# A helical minibinder against a MarR family regulator

The starting design is a 67-residue minibinder that lays two helices and an N-terminal loop against its target, a MarR family winged helix-turn-helix transcriptional regulator from Reinekea sp.

The target sequence, possibly one domain of the protein: MSNAVQFPGLLNECLVTQSRNAARRLTRLYNRQLISVDLKSQQVSLLSFLYQRPLSAASELSTCLAIERSAISRNLAVLETREFIISDQKGRGLQRRYRLTPRGEVLLTSLSGAWHDAQQDVRDQVGEEGWATIHQAFKLLSTLTI

The starting binder: MSEEEEKLTKEERDKLMKMYFKDKKDYEEILKEGKNGDDESKKELKDLSDEMMHIMQVLEEDDEKNQ

The two are predicted to dock like this:
């Protein structure tokens, strides 16, 4: 029998599997720093985006953050119920637009420290060259056409 | 690990339901006016139906977490 294909090596080569595993590991590392604020990573992304671009609609958030619309809808409801964001009372036919509350802004101040600590933890572990390589890899993946 | 798996609270579900029925009411009112042919009305109807669809998707997925 000829040399058999080594299946463990095949799993290490699959970009979908590698991306999923990397995302899981980064999420655990970042959540360790974020545990005191009780937020999910997508919720942090939403708050950060709304800080920079207040009065954004769900469709704009979905497009700009590359997050599915249903996940956006779910997270907006969670964040608004917790009073970190507020929507304006829309007129008929107008999309709801969201902004941070003062409570949401205070939350982002505490997140800034935790986020920087998580970023620095990764940077310390992989080094400056590794950091640059990771960012370049994500940049290349973002250019893939479907 | 369970970030996307957490069950919605009653308050969160109630908020989504209120949004859904408000959108449905608005949708029906625009149709009753008979102006659904102009570009503004078409956009409004599309935006409303998109939001309603995604809200229902969230609620249906949340219901399945009890199964």
């Amino acid at each position: 029998m000829s040399n058999a294909v080594q299946f463990p090596g095949l799993l290490n080569e699959c970009l979908v599997t590698q991306s999923r595993n990397a995302a899981r590991r980064l999420t655990r590392l970042y959540n360790r720093q974020l545990i005191s604020v009780d937020l999910k990573s997508q919720q942090v992304s939403l708050l950060s985006f709304l800080y920079q671009r207040p009065l954004s609609a769900a469709s704009e958030l979905s497009t700009c953050l590359a997050i599915e619309r249903s996940a956006i809808s779910r997270n907006l409801a969670v964040l608004e119920t917790r009073e970190f964001i507020i929507s304006d009372q829309k007129g008929r036919g107008l999309q709801r637009r969201y902004r941070l509350t003062p409570r949401g802004e205070v939350l982002l101040t505490s997140l800034s420290g935790a986020w920087h600590d998580a970023q620095q933890d990764v940077r310390d572990q992989v080094g400056e060259e590794g950091w640059a390589t990771i960012h370049q890899a994500f940049k290349l993946l973002s250019t893939l056409t479907i | 690990m369970s970030e996307e798996e957490e069950k919605l609270t009653k308050e969160e579900r109630d908020k989504l339901m209120k949004m859904y029925f408000k959108d449905k009411k608005d949708y029906e009112e625009i149709l009753k006016e008979g102006k659904n042919g102009d570009d503004e009305s078409k956009k409004e109807l599309k935006d409303l139906s998109d939001e309603m669809m995604h809200i229902m998707q969230v609620l249906e997925e949340d219901d399945e977490k009890n199964q």

All structures and effects on binding here come from computation, with nothing measured.

The binder covers a target helical stretch from R69 to T81 and a target loop from R92 to R96, both rich in arginine. Its N-terminal loop lies against target R74. Its first helix runs past target T81, E80 and A77, then offers the acidic D23 and E33 to target R96 and R92. Its second helix returns along target G93, Q95, R96, R69 and S70.

Every mutation is in the binder, and each variant is built on and compared with the incumbent, the best design so far.

## The N-terminal loop and the two helices

What happens when E6D shortens an acid in the N-terminal loop? The modelled interaction stays about the same, and E6 is kept. Glutamate and aspartate both make a backbone hydrogen bond with target R74, a kind of contact that plausibly depends little on side-chain length.

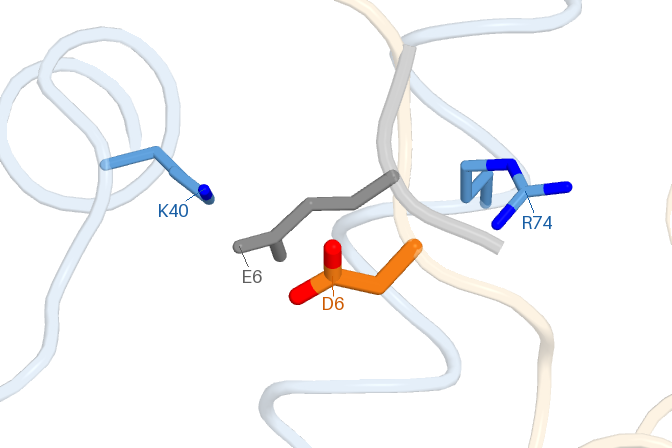
E6D near target K40 and R74, with the old side chain gray, the new one orange and target residues blue. These views use one predicted model apiece and draw its polar contacts as dashes; the text follows the consensus of the predictions, so the two can differ.

How does the binder take E3Q in the loop, with K43M and E51Y in the second helix? It is predicted to bind far worse, and no reliable arrangement of the complex emerges. In the incumbent, E3 has no lasting contact and K43 only grazes target Q95, but E51 forms a salt bridge with target R96. An uncharged tyrosine cannot replace that pairing, which makes E51Y the natural suspect, though it is not tested alone.

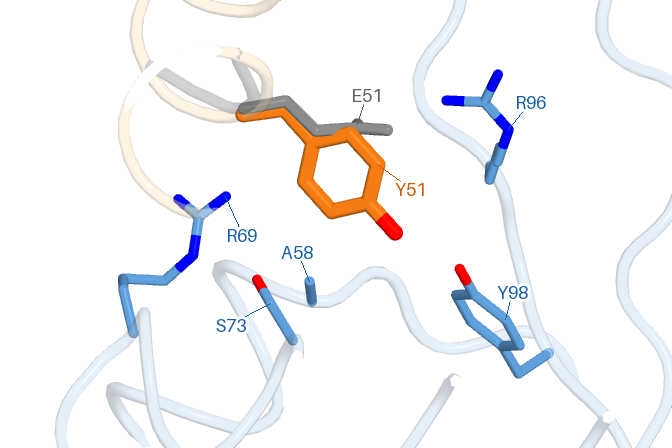
E51Y laid onto the earlier design's pose, with target A58, R69, S73, R96 and Y98.

What about E12I, L16M and D23E, all along the first helix? The modelled interaction gets weaker. I12 rests on target V78 and T81 as glutamate did, M16 reaches target S73 as well as A77, and E23 keeps the salt bridge to target R96. Binder E11 and L48 even gain contacts with target T81 and G93, respectively. The contacts do not explain the decline.

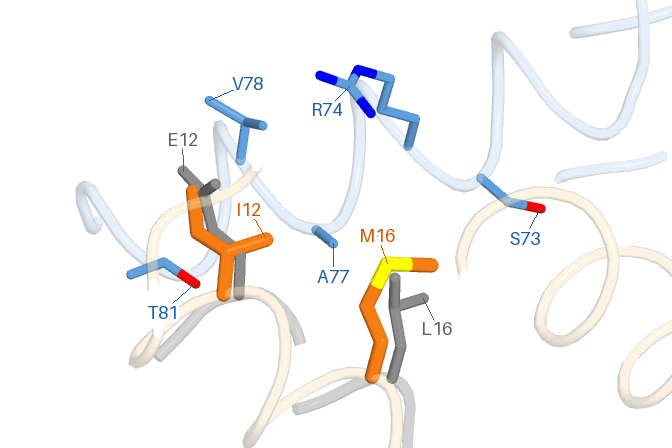
E12I and L16M beside target S73, R74, A77, V78 and T81.

Suppose the same helix takes M19I, D23A and E33R instead? Predicted binding is far worse. I19 still leans on target R96, but alanine gives up the salt bridge D23 made there, and R33 puts a positive charge beside target R92 where E33 offered a negative one. The bridges from binder K15 to target E80 and from binder E51 to target R96 also vanish. Lost charge complementarity is the likely cause, although the blame cannot be divided among the mutations.

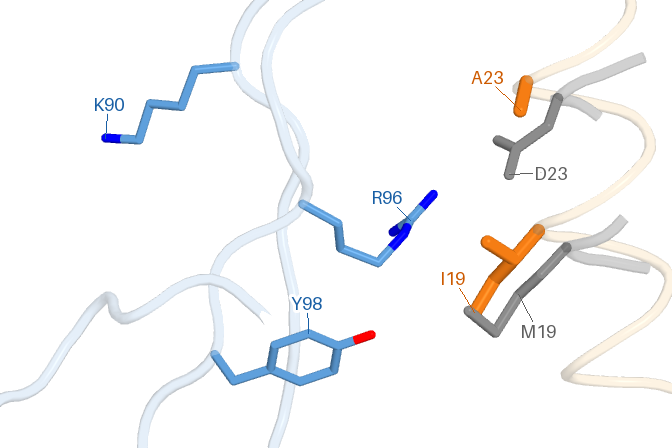
M19I and D23A with target K90, R96 and Y98.

Does D26N, further along the first helix, make a difference? The variant is predicted to bind about as well, and is not adopted. Asparagine lies against target R92 just as aspartate does, and binder L48 picks up a contact with target G93. D26 had no salt bridge to lose, which may be why a neutral side chain of similar shape serves.

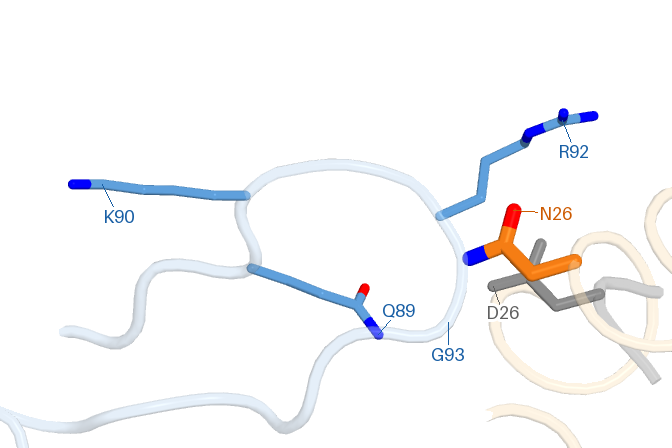
D26N among target Q89, K90, R92 and G93.

What follows from E3R, K15R and V58K, spread across the loop and both helices? The modelled interaction becomes much weaker, with no dependable placement of the binder. Previously E3 had no stable partner, K15 paired with target E80, and V58 nestled against target S70 and R74. Arginine could in principle preserve the pairing at 15, whereas lysine at 58 would bring positive charge toward target R74. Repulsion is a reasonable guess, but there is no trustworthy structure to check it against.

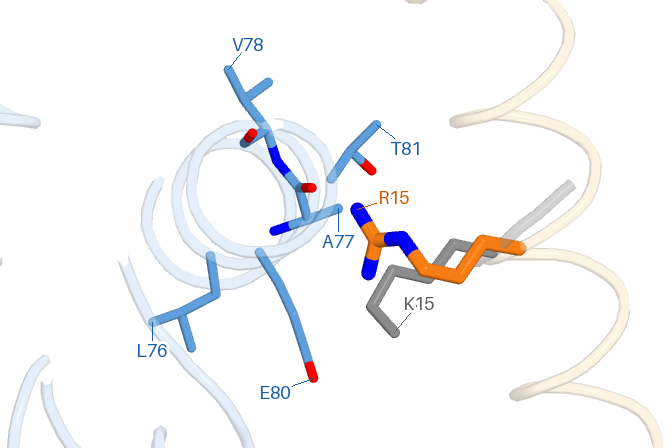
K15R laid onto the earlier design's pose, near target L76, A77, V78, E80 and T81.

## The N-terminus and the contacts at R69 and R96

And M1N, at the very tip of the chain? This variant is predicted to bind better and becomes the incumbent. Neither the greasy methionine nor the polar asparagine stays in contact with the target, so the interface offers no explanation for the gain.

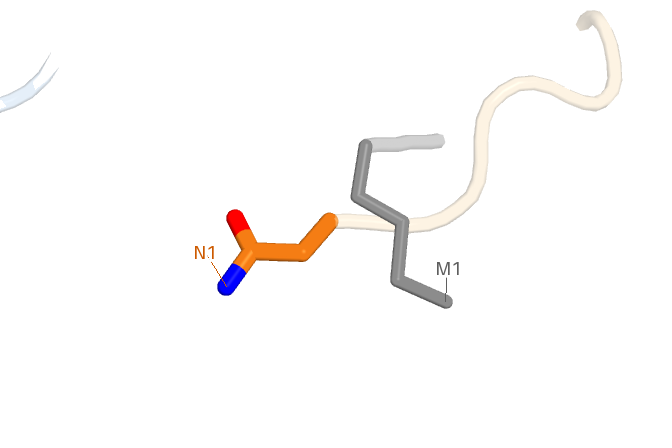
M1N, with no target residue close enough to be drawn.

With N1 in place, what does K7P do to the loop? Predicted binding hardly moves, so K7 stays. Proline removes a positive charge and restricts the backbone, but like lysine it only brushes target R74. So marginal a contact probably leaves little to gain or lose.

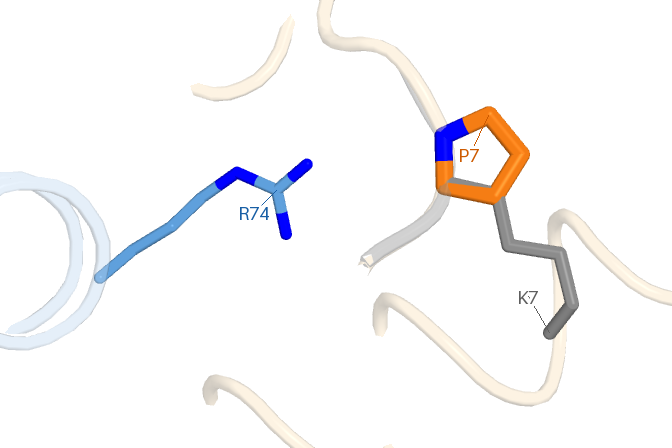
K7P next to target R74.

How does H54Y fare in the second helix? The modelled interaction is essentially unchanged, and histidine remains. Both rings sit against target R69 and S70, suggesting that either flat side chain can cover this patch and that tyrosine's extra reach adds little.

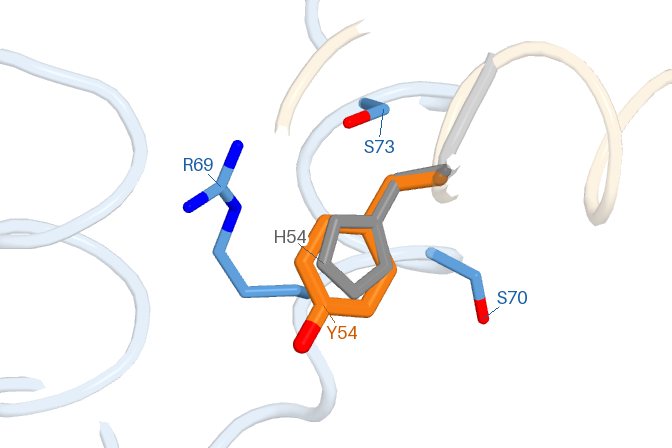
H54Y against target R69, S70 and S73.

What comes of M19Q alone, in the first helix? The binder is predicted to bind worse. Glutamine keeps methionine's contact with target R96 and adds a backbone hydrogen bond with it. One helical turn away, however, binder K15 loses its salt bridge to target E80 and picks up a contact with target T81. The new bond may not pay for the lost one while position 15 is a lysine.

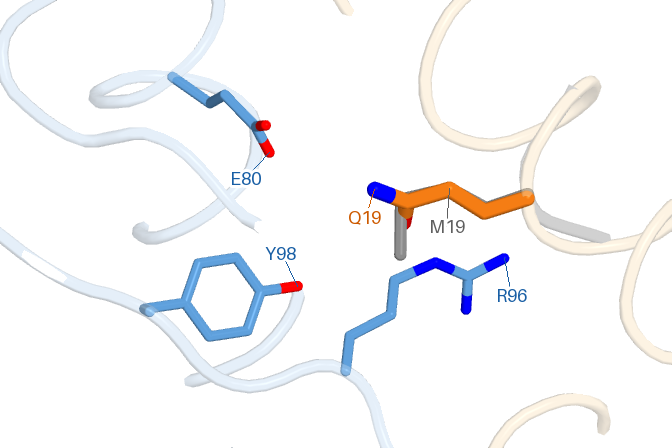
M19Q with target E80, R96 and Y98.

## The first helix along A77 and E80

Where do E12Q and L16R, joined by E44Q in the second helix, leave the design? It is predicted to bind much worse, and its position on the target becomes uncertain. In the incumbent, E12 lies on target V78 and T81, L16 on A77, and E44 on G93. Arginine at 16 would put a long, charged group on a small nonpolar patch, and the three mutations together make the binder more positive against a basic site. Either effect could contribute.

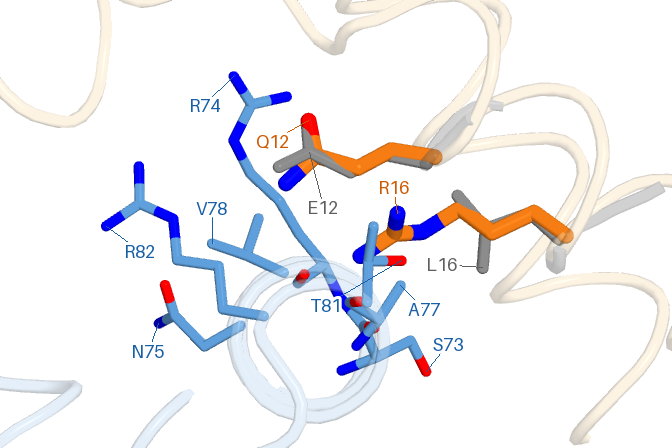
E12Q and L16R laid onto the earlier design's pose, with target S73, R74, N75, A77, V78, T81 and R82.

What if M19Q comes with E5Y and K15H? Predicted binding is about level with the incumbent, which stays. Y5 gives up the salt bridge that E5 makes to target R74 in the incumbent, but rests against target A71 and R74. H15 replaces lysine's salt bridge to target E80 with a hydrogen bond and also touches A77. Q19 again makes a backbone hydrogen bond with target R96, and binder E51 gains a bridge to target R69. These gains and losses may roughly cancel.

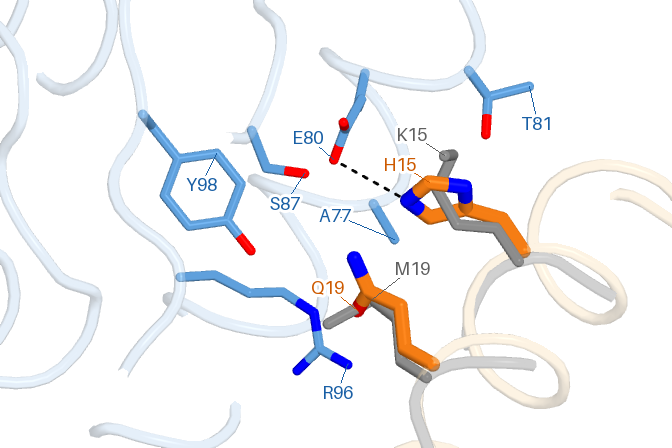
K15H and M19Q with target A77, E80, T81, S87, R96 and Y98.

And if the partners of M19Q are K15V and E44M? The modelled interaction gets stronger, and this variant takes over as the incumbent. V15 abandons target E80 and settles on A77, a nonpolar match. Q19 stays against target R96 and now hydrogen-bonds to Y98. M44 covers target G93, as glutamate did, with an uncharged side chain. Binder D26 also gains a hydrogen bond to the backbone of G93, while binder E29 loses a salt bridge to target R92 and H54 loses touch with target S70.

No single mutation can claim the gain. Since M19Q alone weakens the modelled interaction, its value seems to depend on its company, perhaps on what occupies position 15.

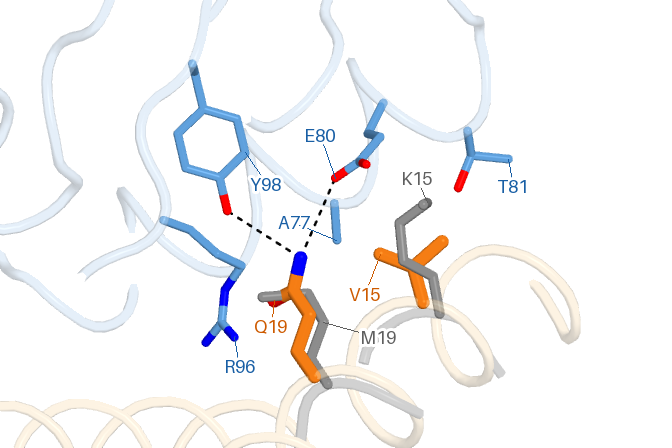
K15V and M19Q with target A77, E80, T81, R96 and Y98.

## Around R69, R74 and K40

How does this incumbent respond to L8F, E11Q and E51D, one each in the loop and the two helices? Its modelled interaction gets far weaker. Yet F8 lies against target R74 as leucine did, position 11 still just skims target T81, and D51 keeps the salt bridges that E51 now makes to target R69 and R96. Only the contact between binder Q57 and target S70 disappears. A bulkier ring or a shorter acid might strain the fit, but the contacts do not account for so large a drop.

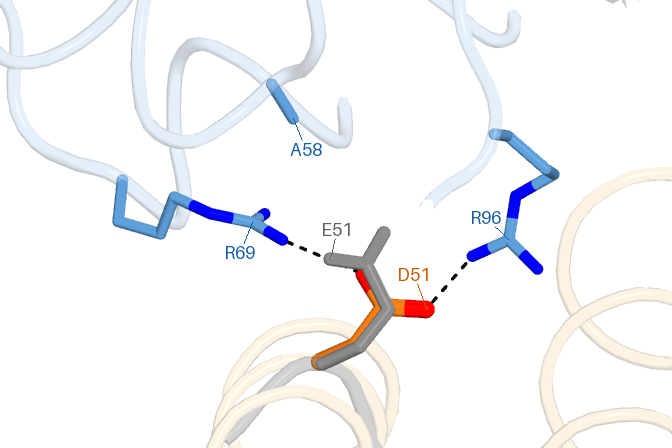
E51D with target A58, R69 and R96.

What does E6D do in this background? Predicted binding is about the same, and the incumbent stands. E6 now has a salt bridge to target K40 as well as its backbone hydrogen bond with R74. Aspartate preserves both, so either acid appears able to reach.

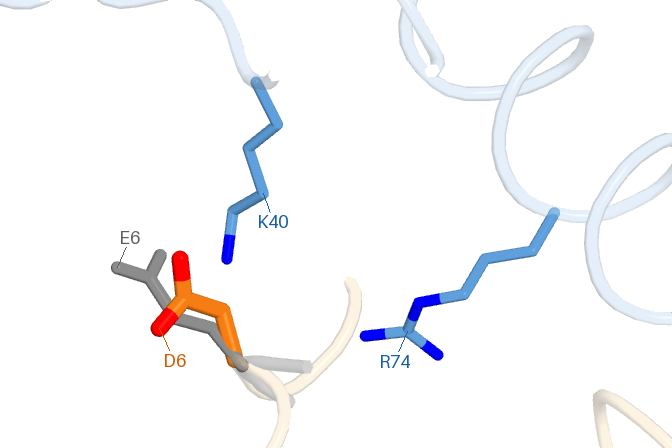
E6D with target K40 and R74.

Is the answer different when E4D and H54Y join E6D? No, the modelled interaction holds at about the same strength, and none is carried forward. Either acid at 4 only grazes target K40, D6 retains its links to target K40 and R74, and Y54 rests on target R69 as histidine does. Each mutation preserves the charge or ring character of its position, which may explain the tolerance.

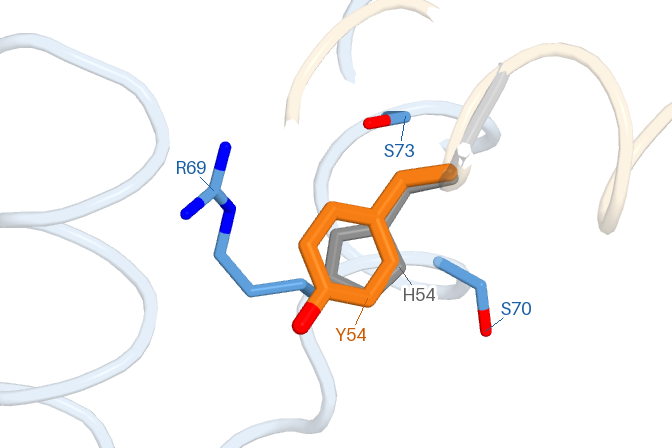
H54Y beside target R69, S70 and S73.

What of E6Q and K7E in the loop, together with V15A in the first helix? This combination is predicted to bind worse. Q6 keeps the backbone hydrogen bond with target R74 but, lacking a charge, loses the bridge to target K40. E7 loses lysine's faint contact with R74. A15 no longer rests on target A77 and only brushes T81, while binder Q19 trades its hydrogen bond to target Y98 for a backbone one with R96. Both the missing charge at 6 and the smaller side chain at 15 are plausible costs.

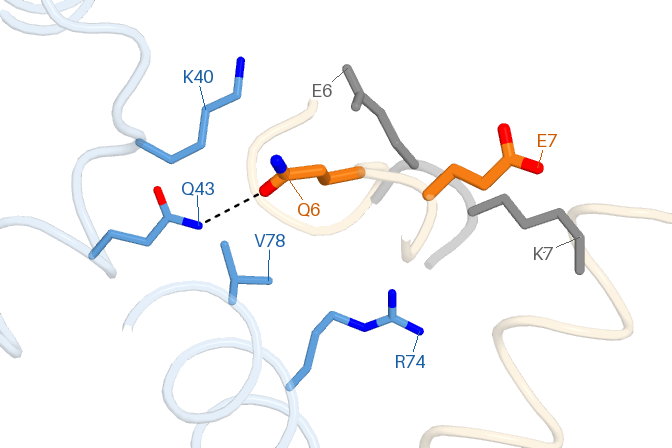
E6Q and K7E near target K40, Q43, R74 and V78.

What does E4D do on its own? It leaves predicted binding much as it was, and E4 is retained. Aspartate skims target R74 in addition to K40, and binder H54 regains its contact with target S70. These additions are apparently too light to matter.

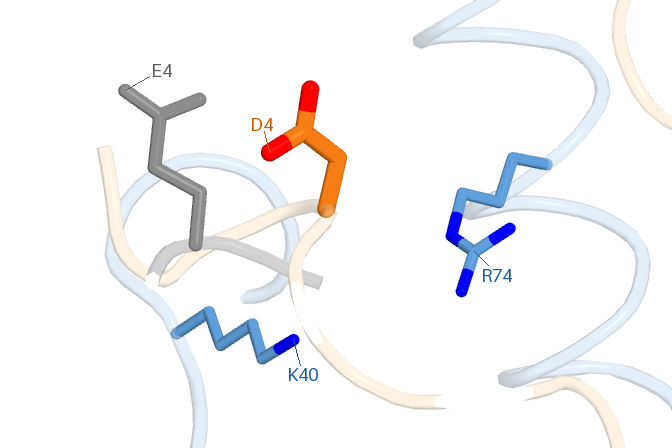
E4D with target K40 and R74, the old binder laid onto the new pose.

## The whole interface

The best design overall carries M1N, K15V, M19Q and E44M. It is predicted to bind better than the starting design, and its interface is modelled with confidence.

Its sequence: NSEEEEKLTKEERDVLMKQYFKDKKDYEEILKEGKNGDDESKKMLKDLSDEMMHIMQVLEEDDEKNQ

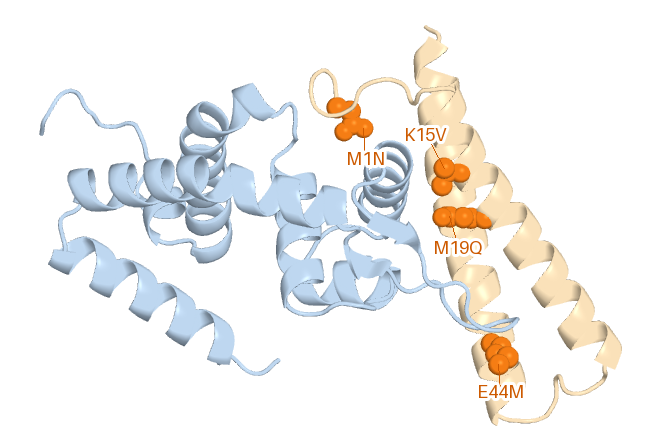
The final complex, with the target pale blue, the binder pale orange and side chains that differ from the start as orange spheres.

The predictions favor a binder that meets this basic surface with acids: E5 at target R74, glutamate or aspartate at 6 for target K40, D23 at target R96, E33 at target R92, and E51 between target R69 and R96. Length may matter too, since the variants containing E23 or D51 are predicted to bind worse despite intact salt bridges, although both carry other mutations.

Among these charges, the predictions favor nonpolar cover: L8 on target R74, V15 and L16 on A77, M44 and L48 on G93, and V58 on S70 and R74. Glutamine at 19, hydrogen-bonded to target Y98, is favored in the company of V15 and M44, but not as a lone change. Position 54 accepts histidine or tyrosine, and positions 4, 7 and 26 tolerate the single substitutions tried.

What the predictions disfavor is stripping the acids from 23, 33 or 51, or adding positive charge at 16, 33 or 58. These warnings come from combined mutations, so they are firmer as a pattern than at any one position: keep the acids facing the target's arginines, and keep new positive charge away from them.